# Substitutions in a minibinder against the UPF0342 protein SAMN06264849_10187

The target is the UPF0342 protein SAMN06264849_10187 from Melghirimyces.

Target sequence: MSEENVYDKAHELARTIRSSEEWKALAKTWEDVDKNPEHRRYIEQFRELSMELQALQMQGKDPSQEKGEEWNRLLQKIQSDSTLSKYLESERRFGQLMADINRIVSGPVEELYKNSRGK

Starting binder: SKPHEWPALLPIYIADRYGKDYAKGYIRKILKYSAKRRKLWKEVFSDKELRKKLSPENRKLLDELIEILDEIDNQ

This is the structural model for those sequences.
């Protein structure tokens, strides 16, 4: 027997996300980045290095001075270029949308454990 | 060897993307177990040449991060 269930609502949410202004901006700005191999390379390098640095930080380690300086150079390059900076801003906005959604859907479980812990 | 500016740029980048509270939580988590790292990062946050390049809002963020790291040091 068909009944309303959480998975049906999750699929509805996914469809709504695809029509959001945040998704449209991310898709459009990524298209602009992806057209230019040099632009794509900068974004890919920044993402890869950011992941490497984050992994080290979670292990309680600092990256080398050389890696930190390279991260800064890539970020400054991205922020100085209108195509790259528009993508980075669109990624931020979409990431915020997804974080907000996650907070909402995680609310019931968080409330359950918050009331139990006494922290 | 002394870290460049990136320790200050990282929390500024995170705060711009995810908000100041998230950035503070992240910095607290990655630095809570190493007094040596906390000392080094506070030196970067306090660098006068770096701070001159920053907005008032970002200088305030670094001040707040210094306070957090000082709290950890005093526990």
């Amino acid at each position: 027997m068909s009944e309303e269930n959480v998975y049906d609502k999750a699929h509805e949410l996914a469809r709504t996300i695809r029509s959001s202004e945040e998704w449209k901006a991310l898709a459009k700005t990524w298209e602009d980045v992806d057209k230019n191999p040099e632009h794509r390379r900068y974004i890919e390098q920044f993402r890869e290095l950011s992941m490497e640095l984050q992994a080290l930080q979670m292990q309680g380690k600092d990256p080398s001075q050389e890696k930190g300086e390279e991260w800064n150079r890539l970020l400054q390059k991205i922020q100085s270029d209108s195509t790259l900076s528009k993508y980075l801003e669109s990624e931020r906005r979409f990431g915020q949308l997804m974080a907000d959604i996650n907070r909402i859907v995680s609310g019931p479980v968080e409330e359950l454990y918050k009331n139990s812990r006494g922290k | 060897s002394k870290p460049h500016e990136w320790p200050a740029l990282l929390p500024i980048y995170i705060a711009d993307r995810y908000g100041k509270d998230y950035a503070k939580g992240y910095i607290r988590k990655i630095l809570k177990y190493s007094a040596k790292r906390r000392k080094l990062w506070k030196e970067v946050f306090s660098d006068k040449e770096l701070r001159k390049k920053l907005s008032p809002e970002n200088r305030k963020l670094l001040d707040e991060l210094i306070e957090i790291l000082d709290e950890i040091d005093n526990q």

All structures and binding changes here are computed predictions, not measurements.

## I30R and R37G

Following I30R in helix 2 and R37G in helix 3, the binder is predicted to bind more weakly. Neither this mutant nor the start docks convincingly, so there are no reliable contacts to compare. The start remains the incumbent.

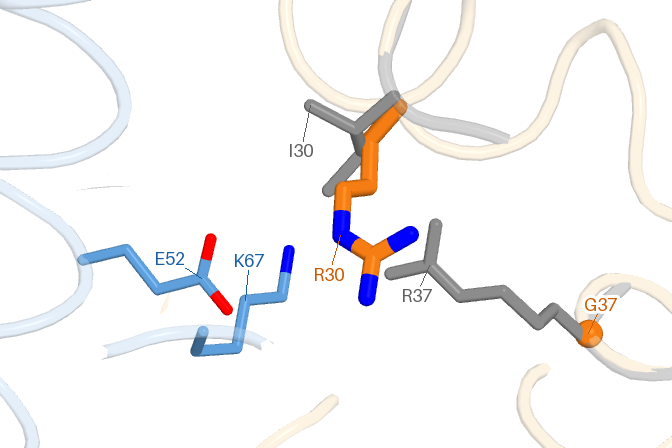
I30R and R37G near target E52 and K67, with the old binder superposed on the new pose; old side chains are gray, new ones orange and target residues blue. Only one of the repeated predictions is pictured each time, with dashes for its possible hydrogen bonds; only those that persist from model to model count as bonds in the text.

## K2V and Y26D

For K2V in helix 1 and Y26D in helix 2, the predicted outcome is a loss of affinity. The placement stays uncertain, so contacts offer no explanation.

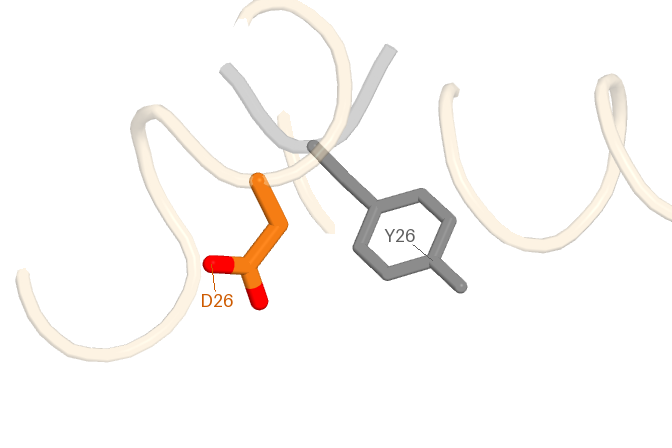
Y26D, with the old binder superposed on the new pose and no target residue close enough to draw.

## H4Y and E43K

Think of H4Y with E43K as a large upgrade to predicted binding. A well-defined complex now appears. In helix 1, Y4 hydrogen-bonds to the backbone of target P63 and rests against target Q65, a suitable job for a ring tipped with a hydroxyl. K43, in helix 3, has no persistent partner, though its charge reversal could act indirectly. Both substitutions enter the new incumbent and share the credit.

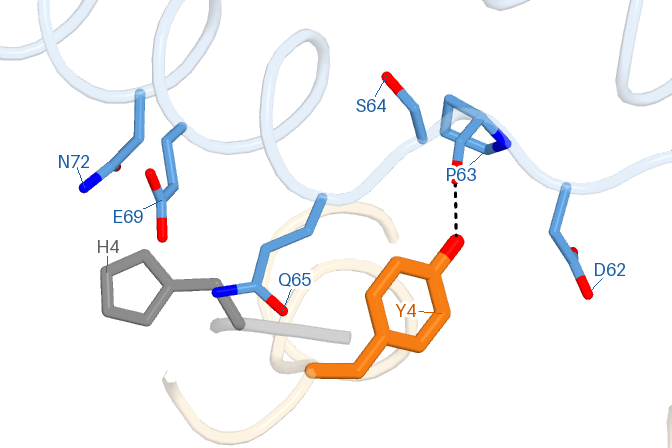
H4Y beside target D62, P63, Q65 and their neighbors.

## L10H and R17Y

Computed against the incumbent, L10H with R17Y, both in helix 1, is strongly negative for binding. The pose becomes unreliable. L10 has no stable contact to lose, but R17 forms a salt bridge with target E91 and both touches and hydrogen-bonds to target L88 and R92. Tyrosine cannot supply that charge, which may contribute.

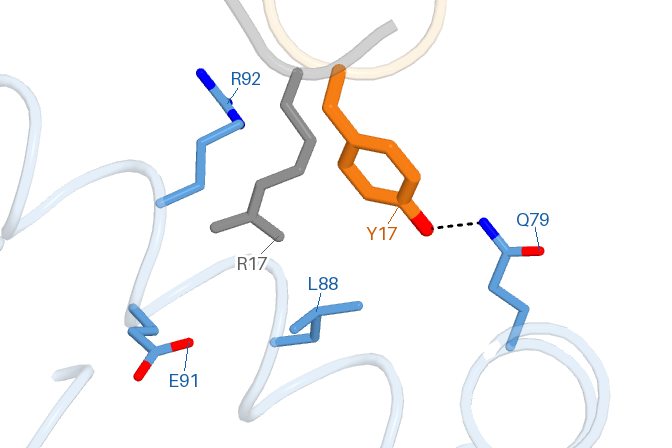
R17Y with target Q79, L88, E91 and R92.

## W6L and R37N

When introduced together, W6L and R37N severely impair predicted binding, and the model no longer settles on a placement. In the incumbent, W6 of helix 1 lies against target L53, P63 and W71, while R37 hydrogen-bonds to target Q57, touches G60 and pairs with D62. Leucine offers less nonpolar surface, and asparagine lacks arginine's reach and charge, so either could be responsible.

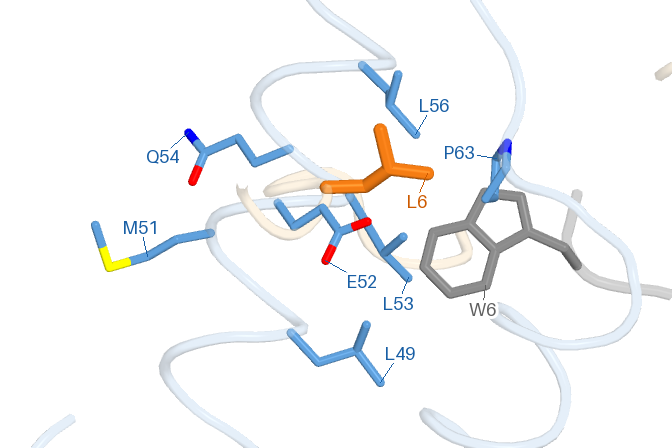
W6L near target L53 and P63, with the mutant superposed on the earlier pose.

## P11A and P56D

The predicted affinity conferred by P11A with P56D exceeds the incumbent's. Neither site, in helices 1 and 5 respectively, holds a steady contact before or after, and R17 even loses its backbone hydrogen bond to target R92. Contacts do not explain the gain; removing prolines may simply favor the helices. Both substitutions are carried forward.

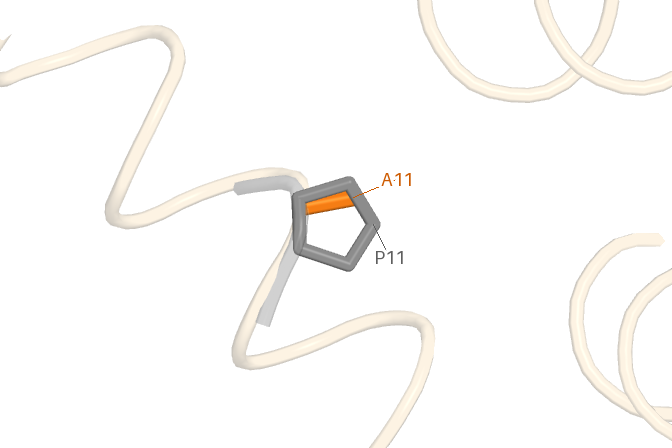
P11A, with no target residue close enough to draw.

## K2Q and R37Y

Following K2Q and R37Y, predicted binding is much weaker, and the docking is again uncertain. The incumbent's K2 hydrogen-bonds to target Q65 through its own backbone, which glutamine could also do. I therefore suspect R37Y, which removes the charge facing target D62, but the pair does not isolate it.

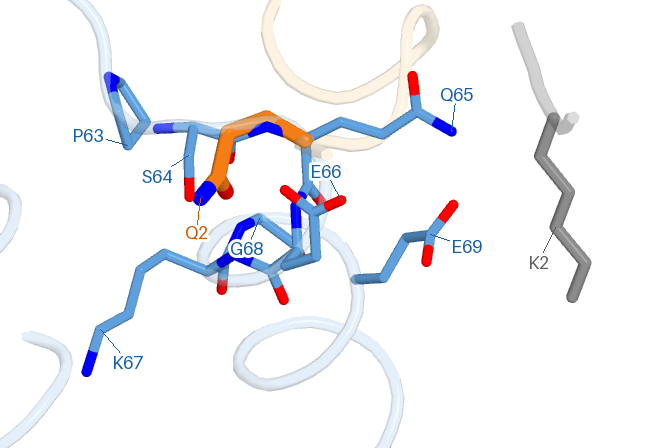
K2Q near target P63 to E69, with the mutant superposed on the earlier pose.

## K2N and R37T

For K2N with R37T, the prediction is a large loss of affinity, with no dependable pose. Threonine is short and neutral, a poor replacement for an arginine reaching target Q57, G60 and D62. Losing K2 also removes a positive charge, so the cause remains ambiguous.

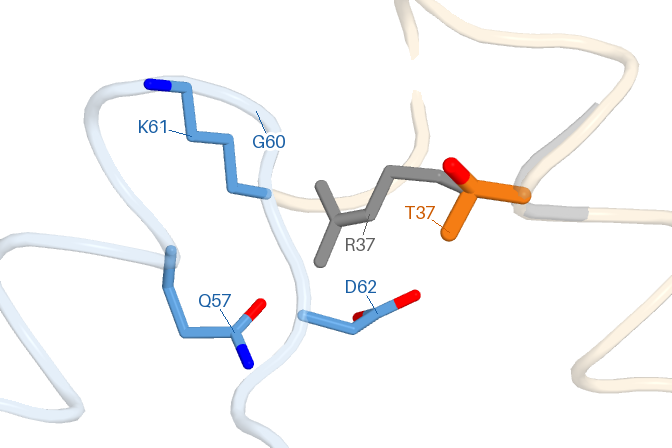
R37T near target Q57, G60, K61 and D62, with the mutant superposed on the earlier pose.

## P7R and W41F

Think of P7R with W41F as a major upgrade to modelled binding. In helix 1, P7 has no lasting contact, whereas R7 forms a salt bridge with target D62 and a hydrogen bond to Q65. In helix 3, W41 touches and hydrogen-bonds to that same aspartate; F41 only grazes target Q57. The acid thus trades a neutral partner for a charged one, plausibly a better match.

The pose also shifts. L9 gains target W71 and L75, and P3 takes over from K2 in bonding to target Q65 through its backbone. Y4 loses its bond to target P63, and W6 leaves target Q57. The pair joins the incumbent, with neither substitution credited alone.

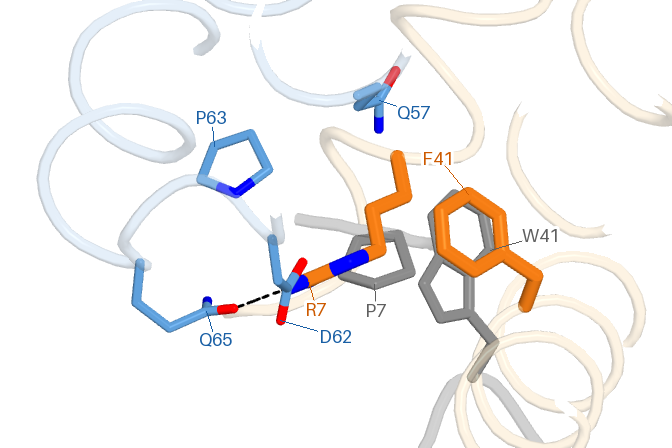
P7R and W41F with target Q57, D62, P63 and Q65.

## G19L and F41Y

Computed against this incumbent, G19L with F41Y is sharply negative for binding, and confidence in the pose disappears. G19, in a loop, only brushes target Q96 and A99, and F41's contact is equally marginal. Leucine might crowd the loop or restrict its backbone, but the contacts do not settle this.

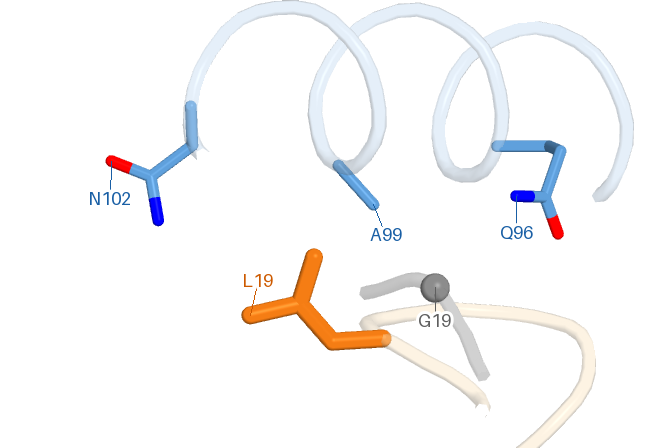
G19L with target Q96, A99 and N102.

## Y13R and R17H

When introduced together in helix 1, Y13R and R17H impair predicted binding. Y13 lies against target F46 and W71 and hydrogen-bonds to E91. R13 keeps F46 and forms a salt bridge with E91 but loses W71, while H17 touches E91 without R17's salt bridge. Elsewhere, Y26 gains a bond to target Q54's backbone and R7 loses its bond to target Q65. Moving the salt bridge apparently fails to repay the lost aromatic contact.

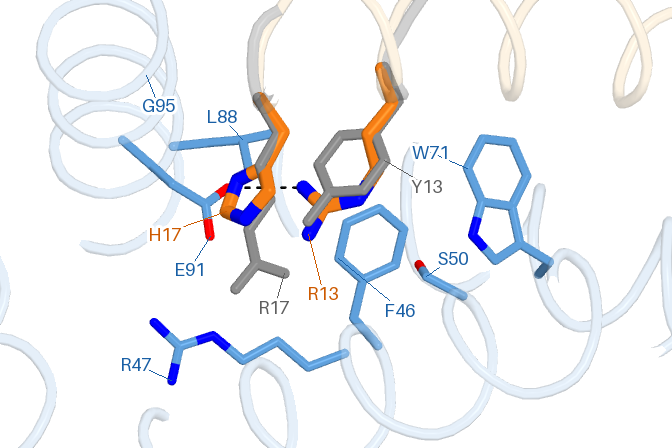
Y13R and R17H among target residues including F46, W71 and E91.

## P3Y and R17Y

The predicted affinity conferred by P3Y with R17Y trails the incumbent's by far. Y3 keeps the backbone bond to target Q65 and adds packing there. Y17 still touches target E91 but cannot form the salt bridge. L9 loses target L75, and a new salt bridge from binder D21 to target R103 does not compensate. Each mutant replacing R17 has lost ground, suggesting that its charge matters.

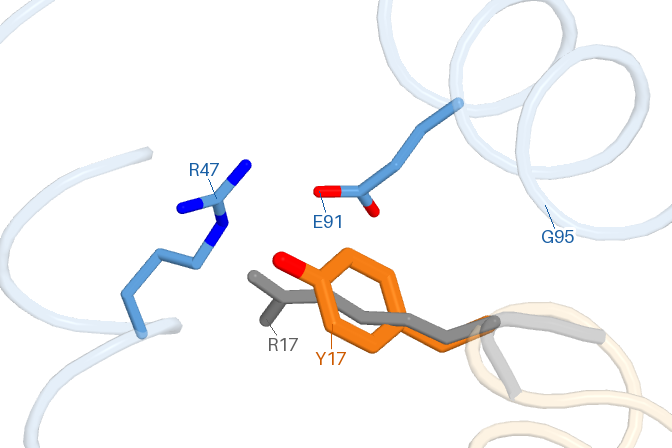
R17Y with target R47, E91 and G95.

## L10A and F41L

Following L10A and F41L, the binder is expected to bind far more weakly, and it has no credible placement. In the incumbent's shifted pose, L10 sits against target L53 and W71, and alanine probably leaves that hydrophobic patch underfilled. F41 has little contact to lose, though it may support the binder's fold.

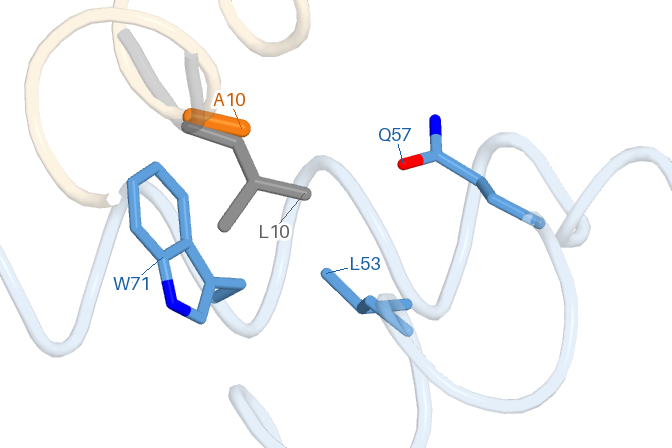
L10A near target L53, Q57 and W71, with the mutant superposed on the earlier pose.

## L9I and L10H

For L9I with L10H, the predicted outcome is a steep loss of affinity. I9 keeps target W71 but loses L75; H10 retains L53 and W71, though with a more polar ring. W6 loses both those target residues, and Y13 loses its bond to target E91. The changes seem to disturb how helix 1 seats.

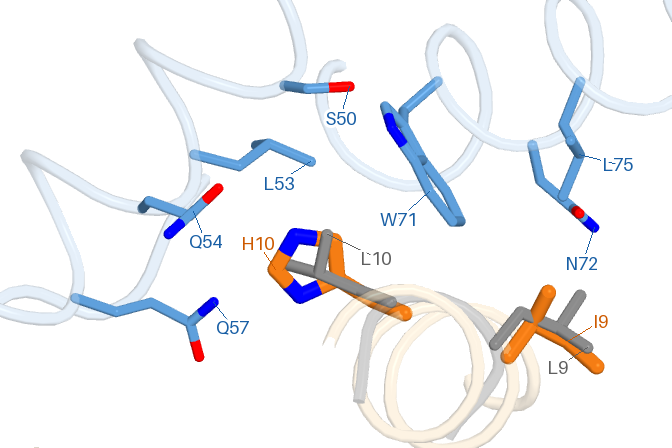
L9I and L10H among target residues including L53, W71 and L75.

## L9I and K29R

Think of L9I with K29R as a large downgrade to predicted binding. In helix 2, R29 touches target M58 just as K29 does. I9 again loses target L75, W6 loses target W71, and Y13's bond to target E91 disappears. These losses recur in both L9I mutants, suggesting that isoleucine, branched close to the backbone, fits poorly here.

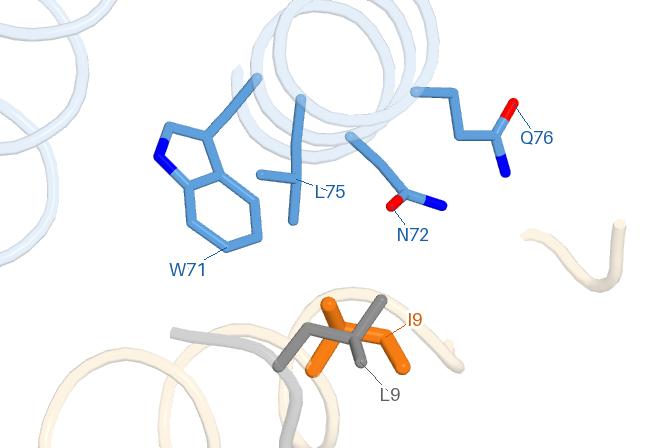
L9I with target W71, N72, L75 and Q76.

## Y18W and R37E

Computed against the incumbent, Y18W with R37E is negative for binding. In helix 1, Y18 skims target Q54 and A99, while W18 makes fuller contact with Q54. R37 now bonds to target G60's backbone and touches D62; E37 loses these contacts and puts a negative charge near that aspartate. Y4 also leaves target Q65. Repulsion plausibly outweighs the added packing.

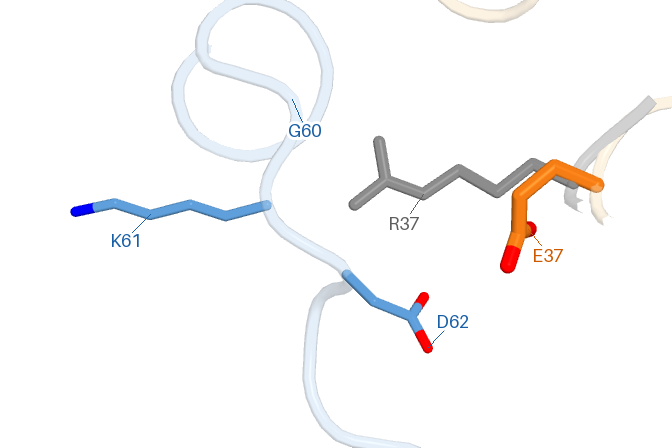
R37E with target G60, K61 and D62.

## L10N and D16L

When introduced together in helix 1, L10N and D16L greatly impair predicted binding. N10 keeps target W71 and hydrogen-bonds to Q57 but gives up L53. L16 still touches target R92 but lacks D16's charge and its backbone bond to target Q96. Binder Y13, I14 and A15 lose their bond or contact with target E91, Q54 and Q96, respectively. R37 gains a salt bridge with target D62, but that appears insufficient to offset a loosened helix 1.

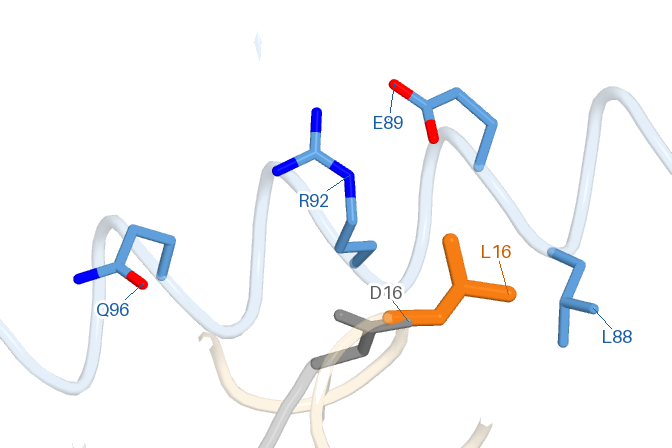
D16L with target L88, E89, R92 and Q96.

## What the predictions favor

The best design carries H4Y, P7R, P11A, W41F, E43K and P56D. It has a confidently modelled interface and is predicted to bind far better than the start.

Final binder: SKPYEWRALLAIYIADRYGKDYAKGYIRKILKYSAKRRKLFKKVFSDKELRKKLSDENRKLLDELIEILDEIDNQ

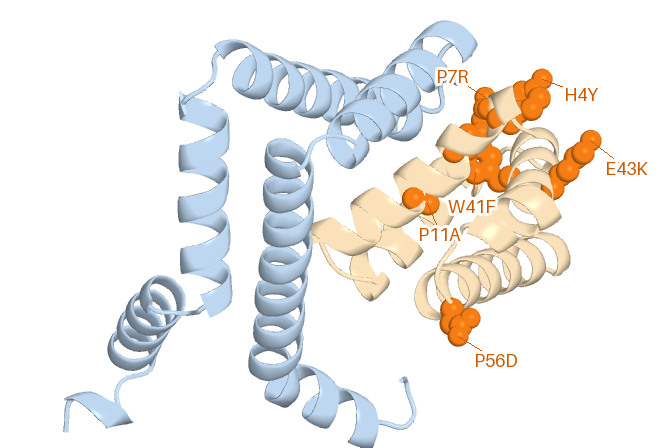
The final complex, with the target pale blue, the binder pale orange and side chains that differ from the start as orange spheres.

Every mutant changes two positions, so individual preferences are inferences. Helix 1 carries most of the interface. The predictions favor large hydrophobic side chains at binder W6, L9, L10 and Y13, covering target F46, L53, W71 and L75, with Y13's hydroxyl reaching E91. In helix 2, binder Y26, K29 and I30 cover target M58, and Y26 also hydrogen-bonds to Q57.

Around this core, the model favors arginine facing the target's acids: binder R7 and R37 at D62, and R17 at E91. Binder P3 and Y4 meet target Q65, while the backbones of A15 and D16 bond to target Q96.

The predictions argue against isoleucine at binder position 9, small or polar residues at 10, loss of the charge at 17, and an acid at 37. New contacts repeatedly fail to help when the existing ones along helix 1 are lost.